The target is a GIY-YIG domain-containing protein from an unclassified Paenibacillus.

Target sequence: MIVTEVSSIFNGRDRAYIYIILSKAYRAIYVGETNDRRGTIGRFRAHIGSSGTFRKRFEERIGEDIEQIDDLILLSYLLPTDQLFTGVASTHRQSVEYLVQVKLIEMRAGLIKPFKVVSEVRTFSTTSEKRVEKLAEAIVLDFISYYKI

Starting minibinder sequence: RETEELELELEVYLEDADGNSAVLEARLTYERDADDDDDDDGWELVSIEARIVRVVKADGDDDDDEIDFDLEDLRHPKIIIEIKIRRRRRRRRH

The two are predicted to dock like this:
């Protein structure tokens, strides 16, 4: 068996992602974005810190300590590699994140077991480019397909 | 004097552009000084242990021990990671 260096999976250098943290037992999701070189797993580690946003939002909305949960799932969706998405201050990346959250809230009403969105649905700067809309729709459809299982 | 250890135990599901998939098991270990538990920037990654557990070609064959799977060429849109969090305190070694 030929095995490549696996550390590249955890390296987010020159990449940007939309990610979704999911607990199936509590039917709760947190949607975020990152271009951090440590990737989405590095962002997750920050989220579970004492001042981490996911920890705080999950405890506020669900009332449980995330470290006692053994079914946490991190879904990482790679964005295009051009600077419109990977840049430090990216309206495109933030718009995809925002649209994913809005579309997930809209589409969950048709599910037998709807999830709660615990991340904050807010942005002050967006773009309406067709690529952004298509990326957000693709991510949402893929997540809904995964979640229904 | 104590340190804190945070382990992330991971099961990672990958799919490449051709529909080939892989499953990895990984353990990431972070450490910080236990006396400074409000410093989220104090966590340092001290080890990564990872191995490929299984590779499945797009034609559905999932029991081959000799499969060439190049993780550096992954250009697929999604990675799924199942995570278990472990935290403990350890005695300092100085």
């Amino acid at each position: 068996m030929i095995v490549t260096e696996v550390s590249s999976i955890f390296n987010g250098r020159d990449r940007a992602y939309i990610y979704i943290i999911l607990s199936k037992a509590y039917r709760a999701i947190y949607v975020g974005e990152t271009n951090d070189r440590r990737g989405t797993i590095g962002r997750f580690r920050a989220h579970i810190g004492s001042s981490g946003t996911f920890r705080k939002r999950f405890e506020e909305r669900i009332g449980e300590d995330i470290e006692q949960i053994d079914d946490l799932i991190l879904l990482s969706y790679l964005l295009p590699t051009d600077q419109l998405f990977t840049g430090v201050a990216s309206t495109h990346r933030q718009s995809v994140e925002y649209l994913v959250q809005v579309k997930l809230i809209e589409m969950r009403a048709g599910l037998i077991k709807p999830f709660k969105v615990v991340s904050e649905v807010r942005t002050f700067s967006t773009t309406s480019e067709k690529r952004v809309e298509k990326l957000a729709e693709a991510i949402v459809l893929d997540f809904i397909s995964y979640y229904k299982i | 004097r104590e340190t804190e250890e945070l382990e992330l135990e991971l099961e990672v599901y990958l799919e490449d552009a051709d529909g080939n998939s892989a499953v990895l098991e990984a353990r990431l270990t972070y450490e910080r000084d236990a006396d400074d538990d409000d410093d989220d920037d104090g966590w340092e990654l001290v080890s990564i242990e990872a191995r490929i557990v299984r590779v499945v070609k797009a034609d559905g064959d999932d029991d081959d021990d000799e499969i060439d799977f190049d993780l550096e060429d992954l250009r697929h849109p999604k990675i799924i990671i199942e995570i278990k969090i472990r935290r403990r305190r350890r005695r300092r070694r100085h």

All structures and effects on binding described here are computed, not measured.

Consider tyrosine in place of the binder's Leu8 and lysine in place of Glu66, a pair predicted to worsen binding relative to the starting design, our first template. Leu8, on the first strand, lies against the target's Ile41 and Phe44. Tyrosine keeps Phe44 but trades Ile41 for Arg45, and the binder's Leu6, Leu10 and Leu24 lose hydrophobic contacts, despite some gains along the fourth strand. Loop residue 66 has no lasting contact either way, so I suspect the bulky, hydroxyl-tipped ring.

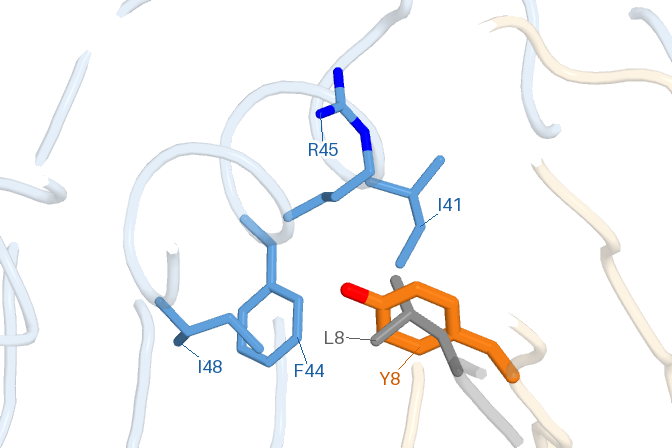
Tyrosine in place of Leu8 near the target's Ile41, Phe44, Arg45 and Ile48, with the old side chain gray, the new one orange and target residues blue. These views use one predicted model apiece and draw its polar contacts as dashes; the text counts only contacts that most of the models share.

Glutamate in place of Leu8 and alanine in place of Ile83, both within the binding face, strongly disfavor predicted binding. In the template, both side chains meet the target's Phe44, and Ile83, on the fourth strand, also reaches its Leu74. The mutant cannot be placed reliably on the target. Adding a charge to this greasy patch while stripping away bulk is a plausible cause, though either mutation might suffice.

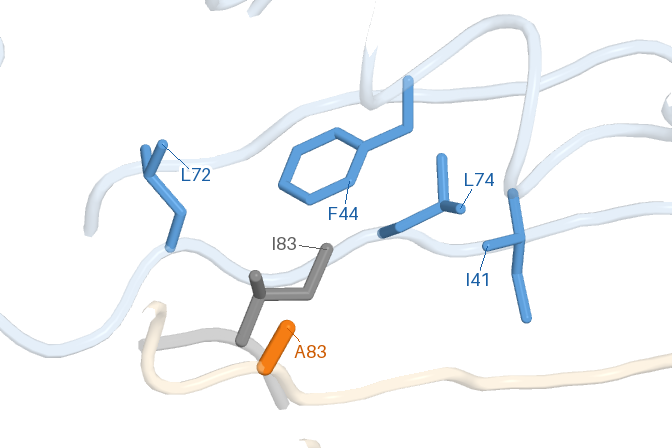
Alanine in place of Ile83, with the target's Ile41, Phe44, Leu72 and Leu74.

With phenylalanine in place of Val12 and leucine in place of Lys78, the mutant is modelled to bind about the same, so the template stays. On the first strand, Phe12 extends from the target's Phe10 to Ile9 and Ile41. On the fourth, Leu78 keeps the target's Tyr77 and adds Leu75, but gives up the salt bridge to Asp142. The gains and the loss may cancel.

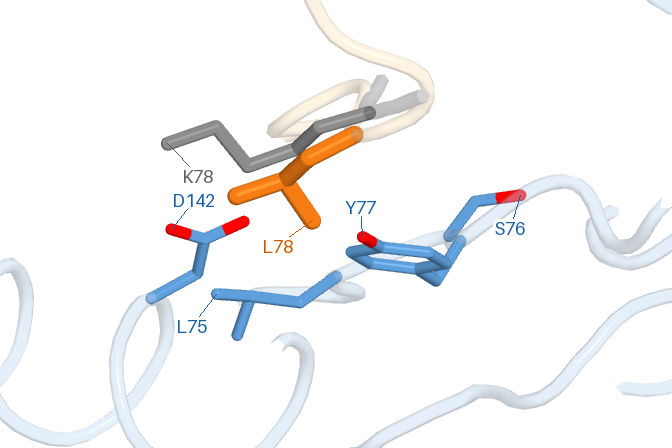
Leucine in place of Lys78, with the target's Leu75, Ser76, Tyr77 and Asp142.

In the prediction, leucine in place of Asp40 with glutamate in place of Lys84 appears to compromise binding. Asp40 sits in a binder loop and hydrogen-bonds to the side chains and backbone of the target's Ser50 and Ser51. A leucine side chain cannot do that, and the residue loses its hold. Lys84 only grazes the target's Asp70 and glutamate finds no partner, so the lost loop anchor seems the likelier cause.

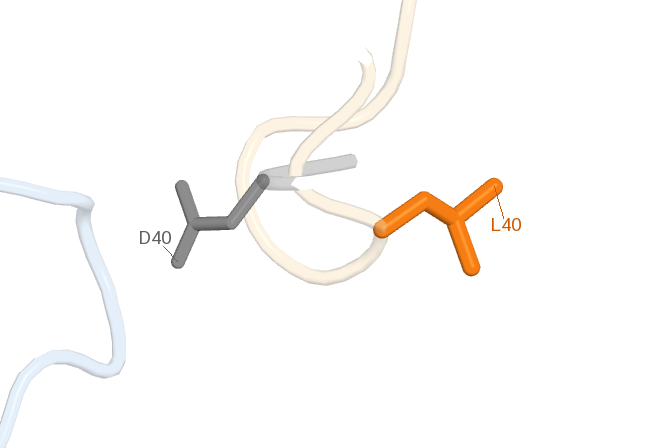
Leucine in place of Asp40, with the old binder overlaid on the new pose and no target residue near enough to draw.

Once tryptophan stands in place of Leu28 and arginine in place of Ile81, binding is expected to fall far below the template's. Trp28, on the second strand, keeps the target's Phe10 and Ile41 and adds Val6. Ile81 both rests against the target's Leu74 and pairs with its backbone, whereas arginine only brushes that strand, and the binder shifts. A charge probably suits this hydrophobic seam poorly, though the tryptophan's bulk could also contribute.

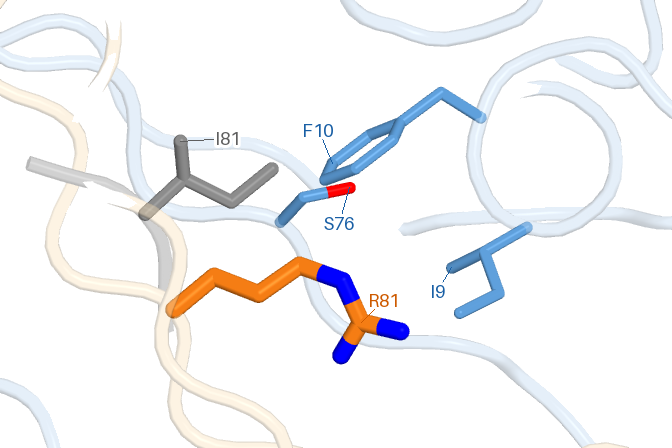
Arginine in place of Ile81 near the target's Ile9, Phe10 and Ser76, with the old binder overlaid on the new pose.

With glutamine in place of Leu8 and glutamate in place of Asp68, computed affinity goes down sharply. No trustworthy bound arrangement emerges, so there are no new contacts to read. The change at 68 is conservative and in a loop position with no stable contact, which points to position 8. Tyrosine, glutamate and glutamine all bring polar groups to the target's Ile41 and Phe44, where an aliphatic side chain seems preferred.

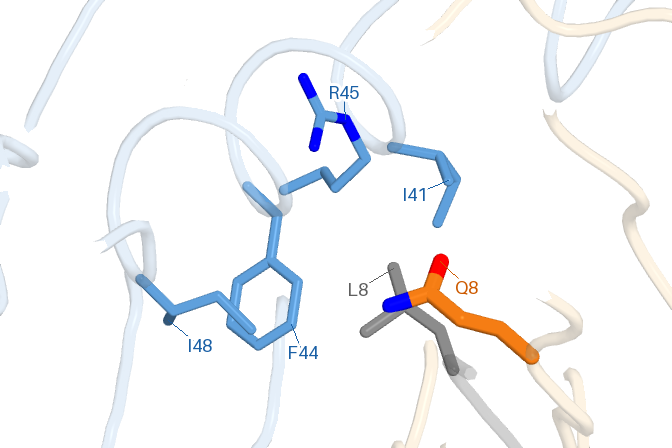
Glutamine in place of Leu8, with the target's Ile41, Phe44, Arg45 and Ile48.

Take histidine in place of Leu71 and phenylalanine in place of Ile85, which together are predicted to weaken binding greatly. Loop residue 71 leaves the target's Val6 and Ile9 and merely skims Arg15. Ile85, on the fourth strand, fits against the target's Phe44, Ile48 and Glu67, but phenylalanine retains only Ile48, and the binder moves. The ring may be the wrong shape here, although the two effects are not separated.

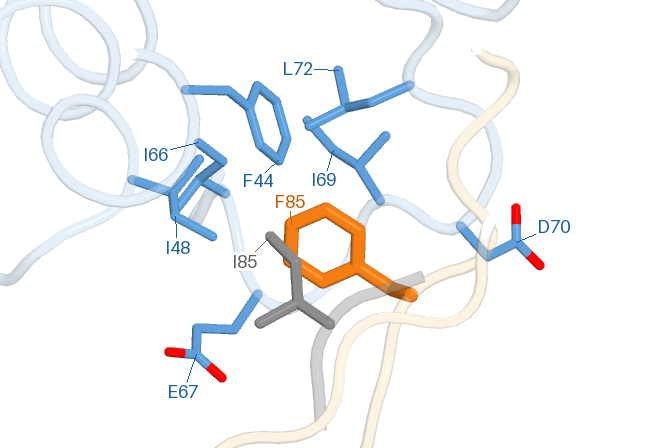
Phenylalanine in place of Ile85, with target residues including Phe44, Ile48 and Glu67.

Threonine in place of Val12 and alanine in place of Leu71, both at the interface, have a neutral influence on modelled binding. Thr12 loosens from the target's Phe10, while Ala71 exchanges contact with Val6 and Ile9 for backbone hydrogen bonds to the target's Ser8 and Arg15. Leucine thus seems dispensable at 71, which casts more suspicion on Phe85 in the previous mutant.

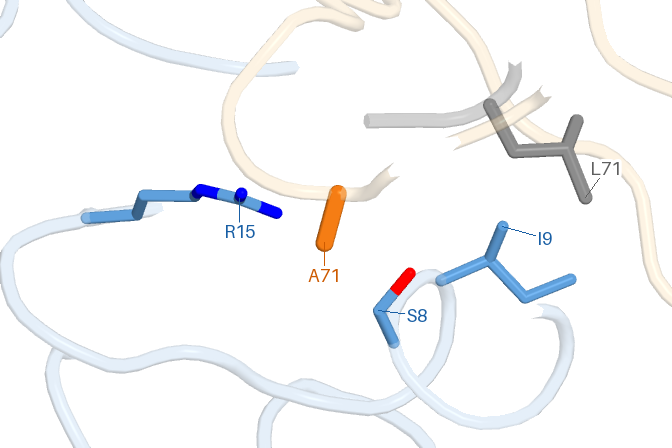
Alanine in place of Leu71 near the target's Ser8, Ile9 and Arg15, with the old binder overlaid on the new pose.

As for valine in place of Ile79 with phenylalanine in place of Ile80, this mutant is predicted to bind far worse. Both lie on the fourth strand. Val79 keeps the backbone pairing with the target's Ser76, and Phe80 keeps the target's Leu75 and Tyr146 while adding Ile73. The contacts do not explain the drop. The starting design remains the template.

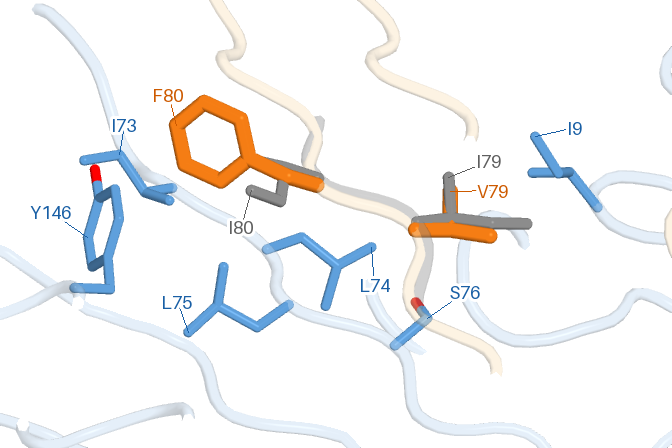
Phenylalanine in place of Ile80 and valine in place of Ile79, with target residues including Ile73, Leu75, Ser76 and Tyr146.

By the calculation, tryptophan in place of Tyr30 with phenylalanine in place of Ile81 appears to boost binding, and this mutant becomes the template. Trp30, on the second strand, lies against the target's Arg45 as tyrosine does. Phe81 preserves the packing and backbone bond with the target's Leu74 and now reaches Phe10 and Ile41. Unlike arginine, it plausibly fills a hydrophobic space without disturbing the strand pairing, but the credit belongs to the pair.

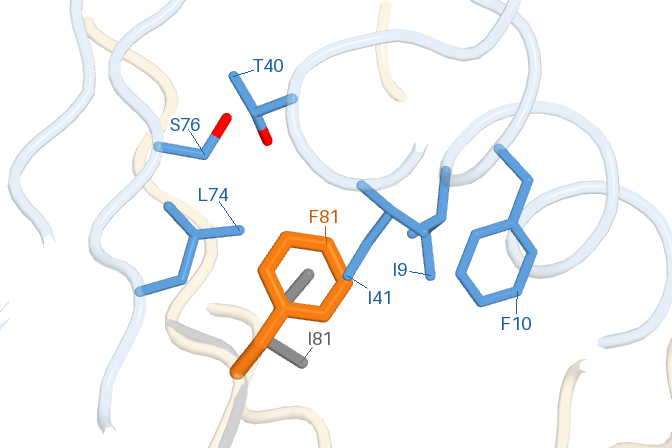
Phenylalanine in place of Ile81, with target residues including Phe10, Ile41 and Leu74.

Once valine is put in place of Thr29 and proline in place of Leu71, binding is expected to stay level with the new template, and neither is kept. Residue 29, on the second strand, does not engage the target in either form. Pro71 swaps the target's Ile9 for Val6 and makes a backbone hydrogen bond to Ser8, again suggesting an adaptable loop.

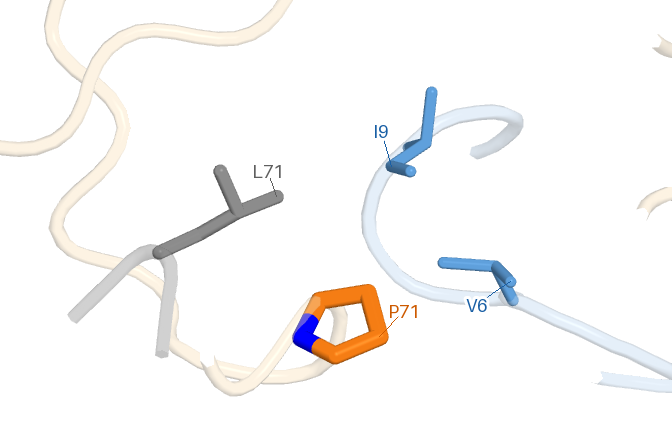
Proline in place of Leu71 near the target's Val6 and Ile9, with the old binder overlaid on the new pose.

With glutamate in place of Asp36 and phenylalanine in place of Ile67, predicted affinity holds steady. Both are loop positions. Residue 36 has no persistent partner before or after, and Phe67 loses only a glancing touch on the target's Met1, so little seems to be at stake.

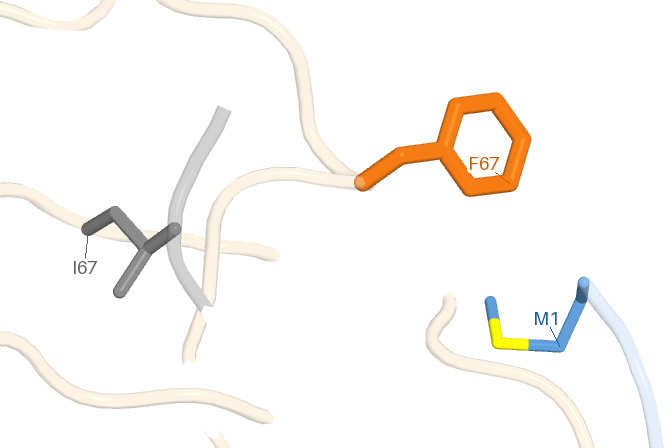
Phenylalanine in place of Ile67 near the target's Met1, with the old binder overlaid on the new pose.

Consider next methionine in place of Val12 and tyrosine in place of Leu71, which leave computed binding about where it is. Met12 settles against the target's Ile9 and Phe10, and Tyr71 adds Glu5 and Val6 to its contact with Ile9. However, the binder's Phe81 loses the target's Phe10, so the larger side chains may simply redistribute the packing. The template is unchanged.

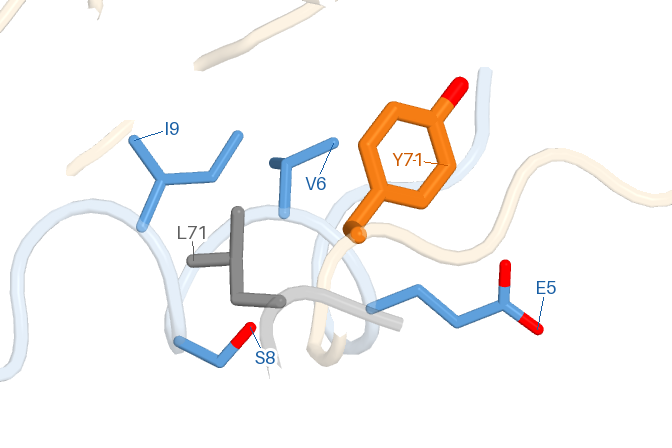
Tyrosine in place of Leu71 near the target's Glu5, Val6, Ser8 and Ile9, with the old binder overlaid on the new pose.

Aspartate in place of Glu72 and glycine in place of Pro77, in the loop before the fourth strand, favor predicted binding, and both join the template. Asp72 retains the salt bridge to the target's Arg15. Gly77 gives up proline's packing against the target's Leu78 but keeps the backbone bond to it. Meanwhile the binder's His76 meets the target's Asp142, and its Asp40 regains a backbone hydrogen bond to Arg45. A more flexible loop may seat better, though neither mutation is tested alone.

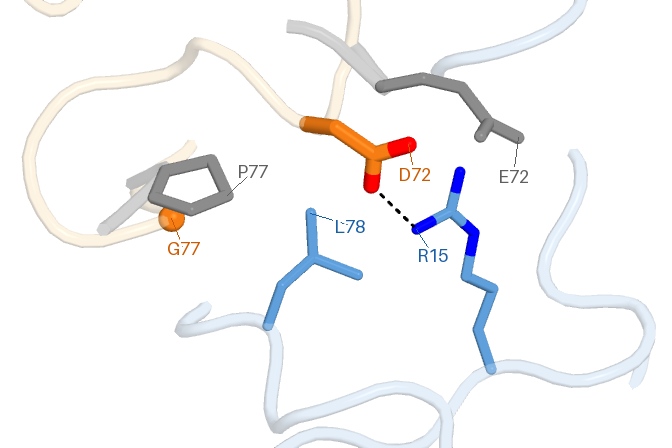
Glycine in place of Pro77 and aspartate in place of Glu72, with the target's Arg15 and Leu78.

With leucine in place of Ile52 and serine in place of Asp61, the mutant is modelled to bind about the same and is not carried forward. Residue 52, on the third strand, loses contact with the target's Ile2, which is apparently of little consequence. Loop residue 61 has no regular contact either way.

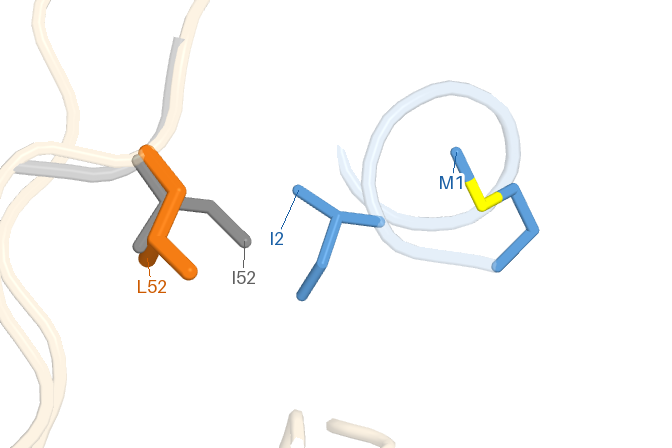
Leucine in place of Ile52, with the target's Met1 and Ile2.

The best design overall carries Trp30, Asp72, Gly77 and Phe81. It has a confidently modelled interface and is predicted to bind far better than the starting design.

Final sequence: RETEELELELEVYLEDADGNSAVLEARLTWERDADDDDDDDGWELVSIEARIVRVVKADGDDDDDEIDFDLDDLRHGKIIFEIKIRRRRRRRRH

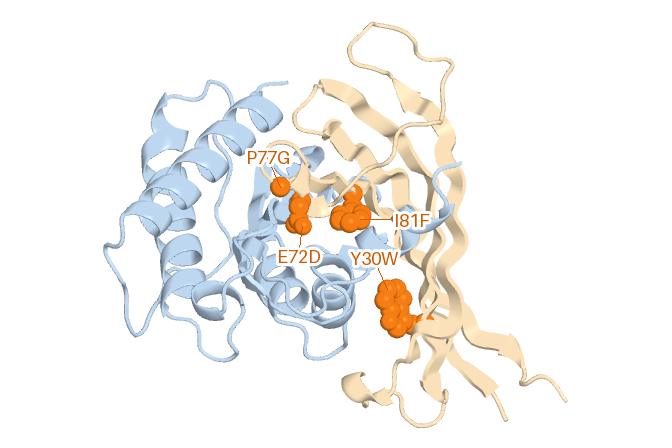
The final complex, with the target pale blue, the binder pale orange and side chains that differ from the start as orange spheres.

For this target, the predictions favor a binder that pairs a strand with the target's own and lays a hydrophobic sheet over the neighboring helices. Binder residues 77, 79, 81 and 83 make backbone bonds to the target's Leu78, Ser76, Leu74 and Leu72. Aliphatic side chains, notably Leu8, Ile83 and Ile85, cover the target's Phe44, while Leu10, Leu28 and Phe81 gather around its Phe10. Phenylalanine at 81 is favored together with tryptophan at 30, as is glycine at 77 together with aspartate at 72. At the rim, the binder's Asp40 seems worth keeping for the target's Ser50 and Ser51, and an acid at 72 complements its Arg15.

Binder positions 12 and 71 accept several side chains without predicted gain. Since every mutation comes paired with another, the cautions are inferences: the predictions argue against polar groups at 8, a charge at 81, a hydrophobic residue at 40, a truncated side chain at 83, an aromatic ring at 85, and valine at 79 combined with phenylalanine at 80.